Interviewer: The target is a bacterial methylated-DNA-[protein]-cysteine S-methyltransferase DNA binding domain-containing protein: MSFSSAVIDIVRSIPRGSVASYGQIAIMAGNPRGARGVVWILRSSSRKYDLPWHRVLRVDGCIALRSGDGREEQISLLEAEGVPAPAGRVDMLTYRWNPRKMQNS

The starting nanobody, numbered sequentially rather than by an antibody scheme, is: QVQLQESGGGLVQAGGSLRLSCAASGYVSSIFYMGWYRQAPGKEREFVAAIYASGGIDYADSVKGRFTISRDNAKNTVYLQMNSLKPEDTAVYYCAAQLLSPKNSQYWGQGTQVTVSS

Computed backbone of the complex, before any changes:
């Protein structure tokens, strides 16, 4: 499995109402130092694969996008899922995706 | 859809080693990750280790450095090498698998008993 394919699959699997950091995605995709590669893949592939790119943030919970450059859209999408992003910061202790937690469906 | 069969459990002295196996069958091409969980009597099931389809690996802090997870893709089998075993590692060990989105269906094995004597 390529790093790009793994990143796409992992990002697509982030649950609604949860978020993940770029570094978390890189680790899960098999390249712990690949956080910038995740940024690139999301930038180049999110529209094509209809990815929930808005669920991916910096490790400190800050939105990396600047005002007028997707920041407001990301905030809006997160808030629509019940994830508060006041001043572009998400509480990662509360909202970071925990894939270790198995759910019975 | 997916069936998981654990093996390799048993009784071992503290400081000893065991190797658990989990063979997956059925619709295995969609497996996003496979992992191990354990449950001691009277306690909640807790995460032990997982390996993602990508090869990424995650360990619980309590086992890091002592347990090693690996995978044989040809056999669709995941292994948990457990070294330096302690009495507190005594539990039923369950294999788990999670499928890729959109279903994200989760499957469990029946469990294998690991008992570490002092």
């Amino acid at each position: 499995m390529s790093f790009s394919s793994a990143v796409i699959d992992i990002v697509r699997s982030i649950p609604r109402g949860s978020v993940a950091s770029y570094g978390q995605i890189a680790i899960m995709a098999g390249n712990p130092r690949g956080a910038r590669g995740v940024v690139w893949i999301l930038r180049s592939s999110s529209r094509k694969y209809d990815l929930p790119w808005h669920r991916v943030l910096r490790v400190d919970g800050c939105i990396a996008l600047r005002s007028g450059d997707g920041r407001e859209e990301q905030i809006s999408l997160l808030e629509a899922e019940g994830v508060p992003a006041p001043a572009g910061r998400v509480d990662m202790l509360t909202y970071r995706w925990n894939p270790r937690k198995m759910q019975n469906s | 859809q997916v069936q998981l069969q654990e093996s390799g459990g048993g009784l071992v002295q503290a400081g000893g080693s065991l190797r658990l196996s989990c063979a997956a069958s059925g619709y295995v091409s969609s497996i996003f990750y496979m992992g191990w969980y354990r449950q001691a009597p009277g306690k909640e099931r807790e995460f032990v280790a997982a390996i993602y389809a990508s090869g990424g690996i995650d360990y619980a802090d309590s086992v890091k450095g002592r347990f090693t997870i690996s995978r044989d893709n040809a056999k669709n089998t995941v292994y948990l090498q457990m070294n330096s075993l302690k009495p507190e590692d005594t539990a039923v060990y369950y294999c788990a698998a999670q499928l890729l989105s959109p279903k994200n269906s989760q499957y469990w094995g029946q469990g294998t008993q690991v008992t570490v004597s002092s």

Designer: All structures and outcomes here are model predictions, so experiments might show different binding effects.

Interviewer: What does Gln106Ser do in the nanobody's CDR3?

Designer: It ranks about the same, so the start remains the running best. Gln106 lies against target Met102 and hydrogen-bonds to the backbone of target Gln103. The shorter serine only grazes them, suggesting those contacts are dispensable.

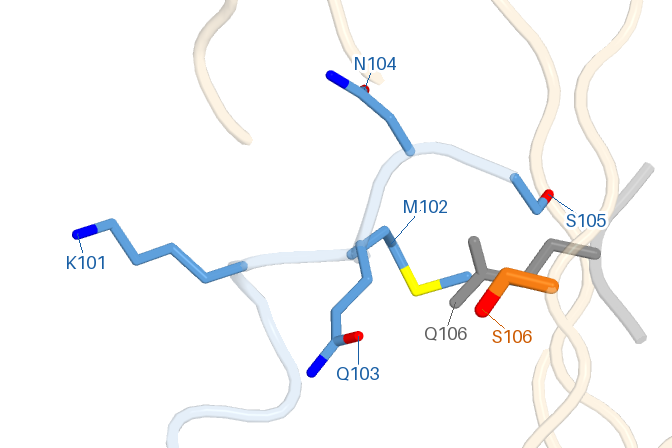
Gln106Ser near target Met102 and Gln103, with the old side chain gray, the new one orange and target residues blue. Dashes in these pictures mark polar contacts in a single prediction; the text goes by what most predictions agree on, which may be fewer bonds.

Interviewer: How about Tyr52Asn/Ser101Ala, in CDR2 and CDR3?

Designer: The pair ranks far worse. Tyr52 rests on target Met28, while Ser101 touches target Arg12 and Ser13 and hydrogen-bonds to Arg12's backbone. The variant has no reliable docking position, and this step cannot separate the two mutations.

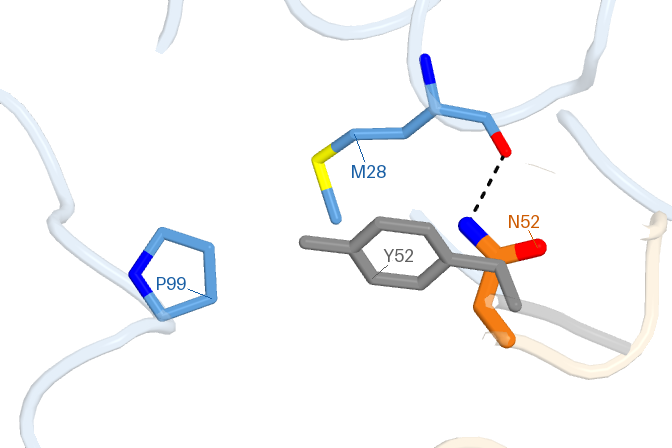
Tyr52Asn with target Met28 and Pro99.

Interviewer: And Tyr59Arg in CDR2?

Designer: The ranking hardly moves, and Tyr59 stays. This position hydrogen-bonds to target Arg100 through its own backbone, which arginine does equally well.

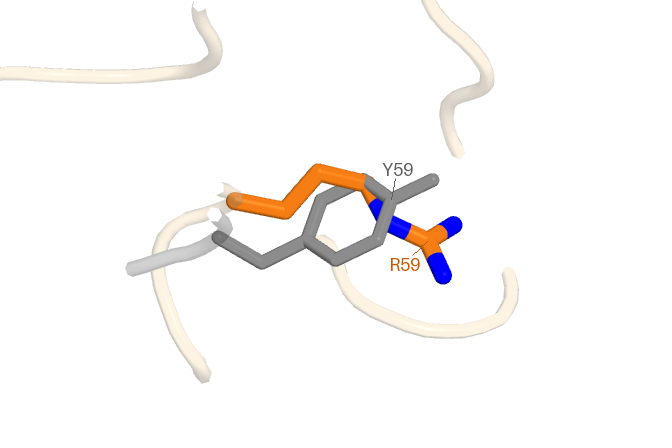
A close-up of Tyr59Arg.

Interviewer: What happens next door with Asp58Ser?

Designer: The modelled interface deteriorates sharply. Asp58 forms a salt bridge with target Arg100. Neutral serine cannot supply that charge pairing, which may be why the prediction no longer settles on a pose.

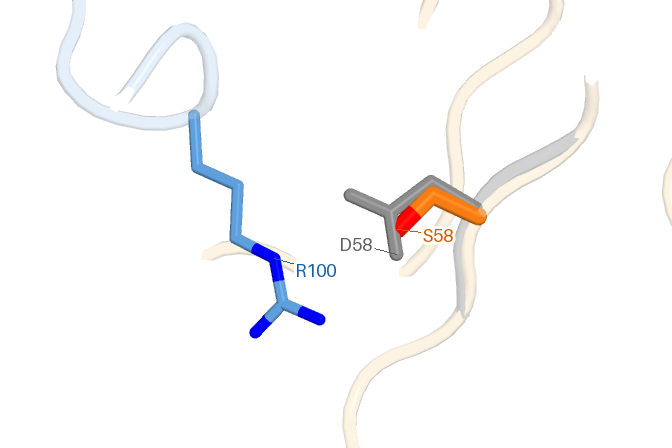
Asp58Ser with target Arg100.

Interviewer: What about Tyr33Phe/Tyr52Lys?

Designer: That ranks far worse, with no dependable placement on the target. In CDR1, phenylalanine lacks the hydroxyl Tyr33 offers to the backbone of target Pro99. Lysine replaces the ring against target Met28 with a flexible, charged chain. Either or both could be responsible.

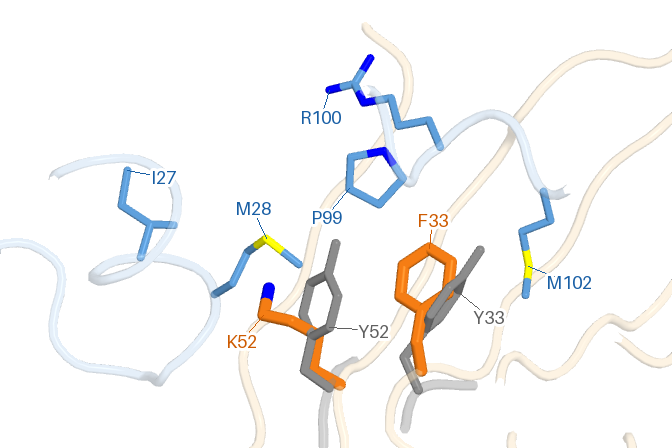
Tyr33Phe/Tyr52Lys with target Ile27, Met28, Pro99, Arg100 and Met102.

Interviewer: How does Gly56Ala/Gln98Asn fare?

Designer: It ranks better and becomes the running best. In CDR2, Gly56 only skims target Ile27, Met28 and Gly30, whereas alanine sets a methyl group against Met28. In CDR3, position 98 trades a faint contact with target Met102 for one with Pro99. Binder Phe32 also loses its contact with target Ile10. The added nonpolar packing is a plausible explanation, but neither mutation is tested alone.

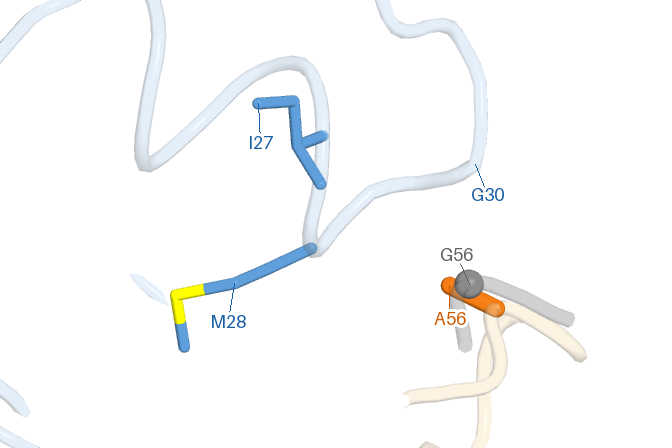
Gly56Ala with target Ile27, Met28 and Gly30.

Interviewer: From there, what does Asp58Asn do?

Designer: A large deterioration follows, and the pose becomes uncertain. Asparagine has nearly the shape of aspartate but no charge, so the salt bridge to target Arg100 appears to be what matters.

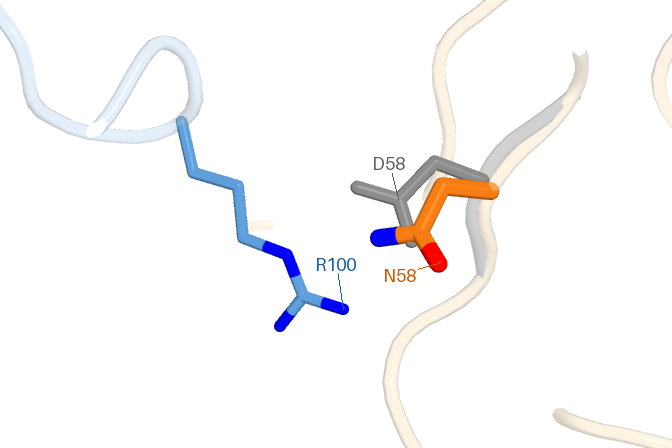
Asp58Asn with target Arg100.

Interviewer: And Tyr52Asn by itself?

Designer: It ranks far worse, again without a trustworthy pose. This mutation alone is therefore enough to unsettle the running best. A small polar amide probably cannot replace the broad aromatic face against target Met28.

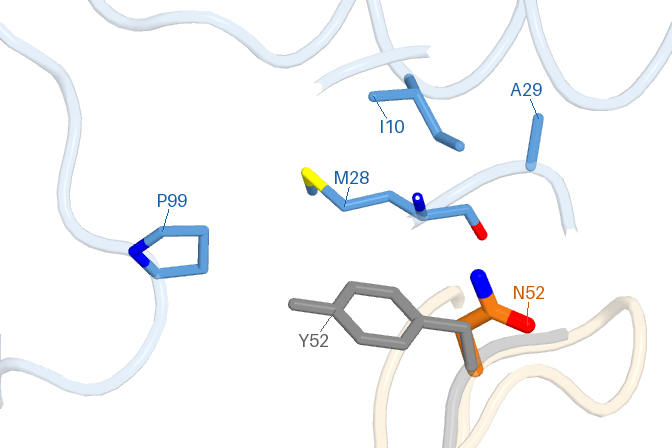
Tyr52Asn with target Ile10, Met28, Ala29 and Pro99.

Interviewer: What comes of Leu100Lys in CDR3?

Designer: The modelled interface improves greatly, giving a new running best. Leucine sits against target Asp9 without answering its negative charge. Lysine keeps that contact and adds a salt bridge, which likely explains the gain even though binder Tyr33 stops packing against target Pro99.

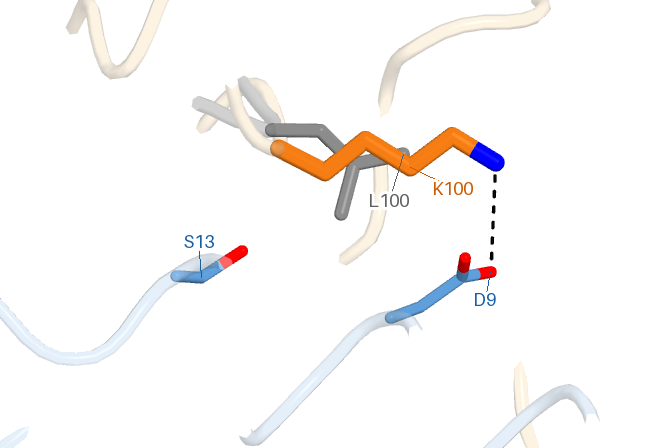
Leu100Lys with target Asp9 and Ser13.

Interviewer: What does Gln106Ser do on this background?

Designer: The ranking is essentially unchanged, so glutamine stays. Serine still touches target Gln103 but gives up the hydrogen bonds to it. Meanwhile, target Met102 gains a contact with binder Asn98 and loses one with framework Arg45.

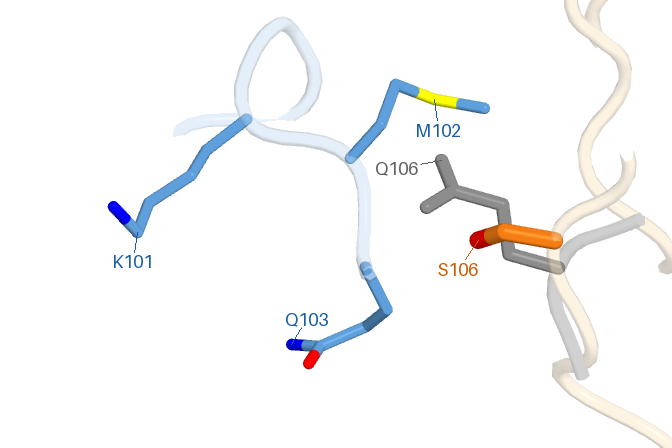
Gln106Ser with target Lys101, Met102 and Gln103.

Interviewer: How about Ser101Gly in CDR3?

Designer: This ranks better and is carried forward as the running best. Ser101 leans on target Arg12, whereas glycine hydrogen-bonds through its backbone to target Ser13. Binder Tyr33 also regains its packing against target Pro99. Glycine's flexibility may let the loop settle more comfortably beside the target's helix.

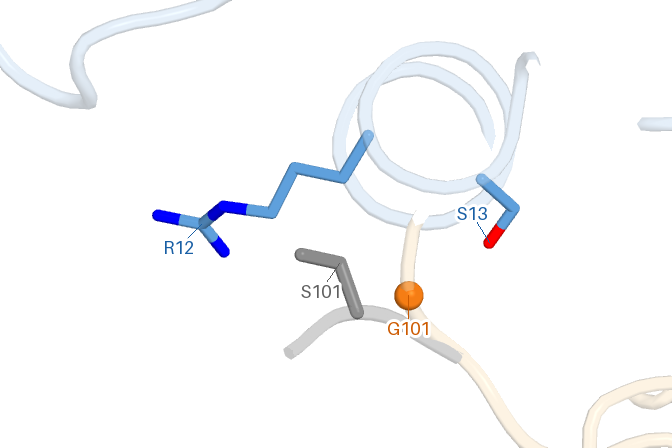
Ser101Gly with target Arg12 and Ser13.

Interviewer: And Ser30Arg/Pro102Asp?

Designer: Together they rank worse. Position 30, in CDR1, makes no consistent target contact with either side chain. In CDR3, Pro102 brushes target residues Arg12 to Pro15. Aspartate comes near target Arg12, Arg16 and Arg55 but forms no salt bridge. These contacts don't explain the decline, and neither mutation can be singled out.

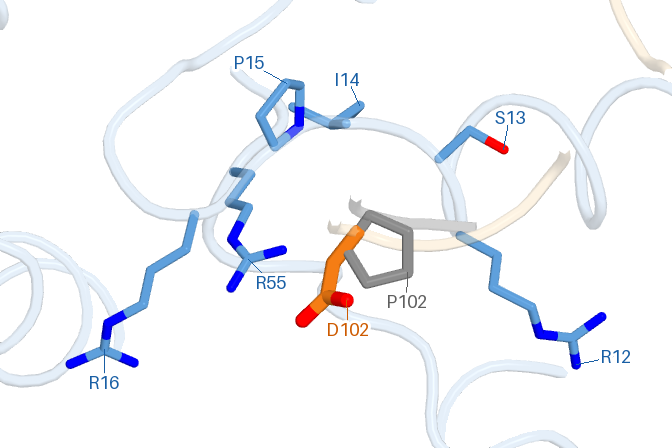
Pro102Asp with target Arg12, Pro15, Arg16 and Arg55.

Interviewer: With Gly101 in place, what does Gln106Ser give?

Designer: Again there is no real change in rank, and it is not kept. Serine touches target Gln103, but the hydrogen bonds to that residue from binder positions 106 and 104 disappear. Target Met102 again swaps binder Arg45 for Asn98. Hydrogen bonding to this end of the target seems to add little.

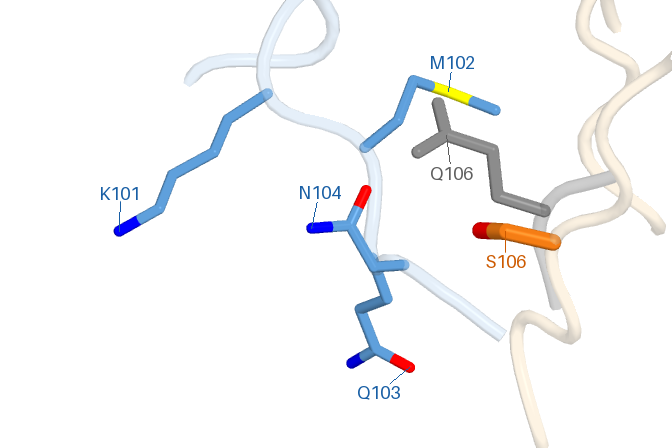
Gln106Ser with target Met102, Gln103 and Asn104.

Interviewer: What about Pro102Ala?

Designer: It ranks level with the running best, which keeps proline. Unlike proline, alanine has a backbone NH, and the faint contacts here give way to a main-chain hydrogen bond with target Arg12. Framework Tyr37 stops packing against target Arg100, however, which may offset it.

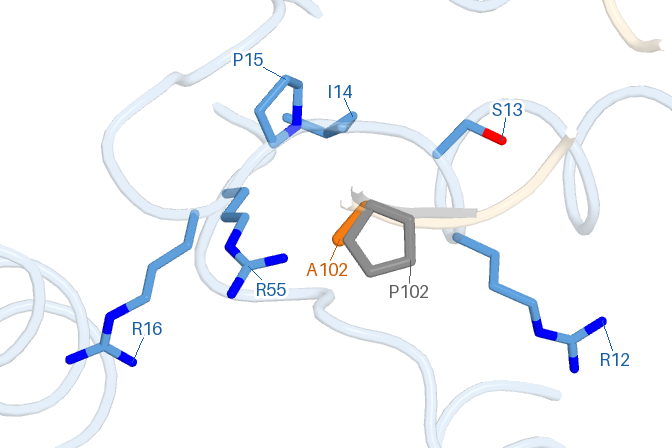
Pro102Ala with target Arg12, Ser13, Ile14 and Pro15.

Interviewer: How does Asp58Ile turn out?

Designer: The modelled interface deteriorates severely, leaving no convincing pose. Hydrophobic isoleucine cannot form the salt bridge with target Arg100. Serine, asparagine and isoleucine differ in size and polarity, so their shared lack of negative charge is the likeliest cause.

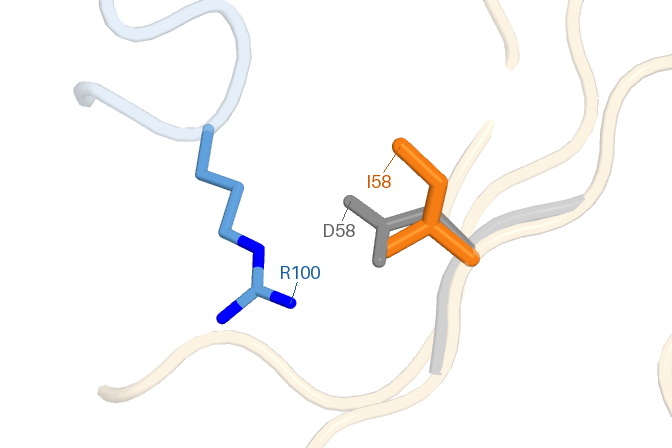
Asp58Ile with target Arg100.

Interviewer: And Ser105Asp in CDR3?

Designer: The rank holds steady, and serine stays. Both side chains only graze target Gln103, so the added charge has no evident partner.

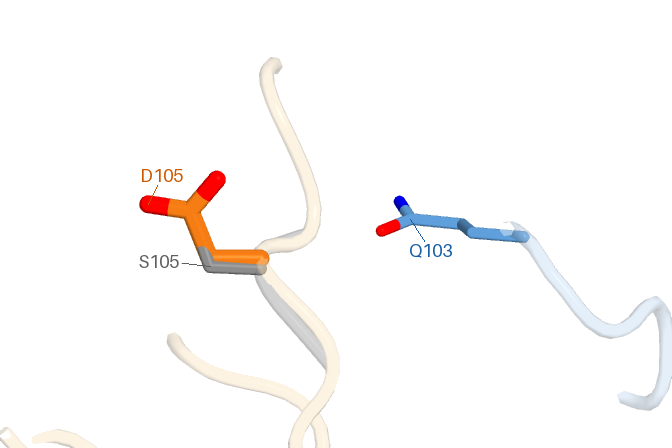
Ser105Asp with target Gln103.

Interviewer: What does Tyr59Ala do?

Designer: It makes no appreciable difference and is not adopted. The backbone hydrogen bond to target Arg100 persists with alanine as it does with arginine, suggesting the side chain matters little.

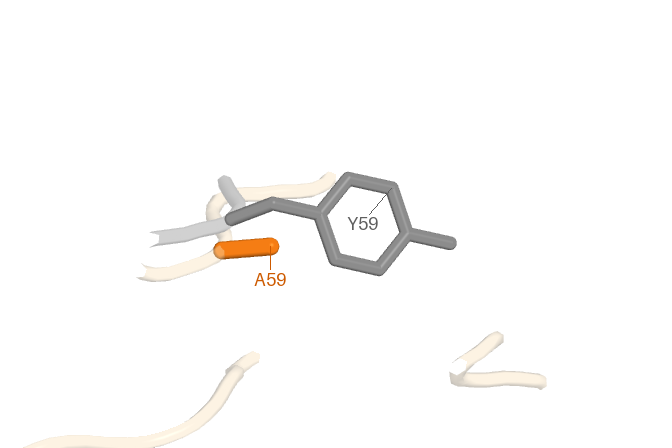
A close-up of Tyr59Ala.

Interviewer: Which design comes out best overall?

Designer: The one carrying Gly56Ala/Gln98Asn/Leu100Lys/Ser101Gly, which ranks far better than the start and has a confidently predicted interface: QVQLQESGGGLVQAGGSLRLSCAASGYVSSIFYMGWYRQAPGKEREFVAAIYASGAIDYADSVKGRFTISRDNAKNTVYLQMNSLKPEDTAVYYCAANLKGPKNSQYWGQGTQVTVSS

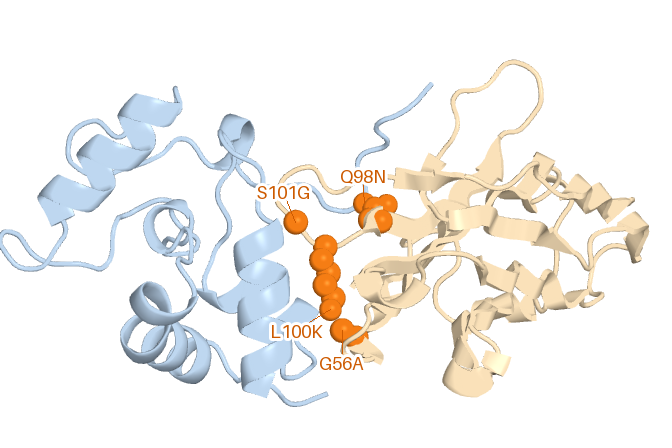
The final complex, with the target pale blue, the binder pale orange and side chains that differ from the start as orange spheres.

Interviewer: What does this target want from a binder?

Designer: The predictions favor complementary charges: aspartate at binder position 58 for target Arg100, and lysine at binder position 100 for target Asp9. They favor nonpolar packing on target Met28, from aromatic Tyr52 and possibly Ala56, and glycine at binder position 101 beside target Ser13.

The framework also takes part, with Tyr37 and Phe47 against target Arg100, and Tyr37, Arg45 and Trp108 against target Met102, though no step mutates them. Binder positions 59, 105 and 106 tolerate the substitutions tried, as does 102 with alanine.

The predictions argue against neutralizing Asp58 or replacing the Tyr52 ring with a small polar group, and they show no reward for adding a charge that finds no partner.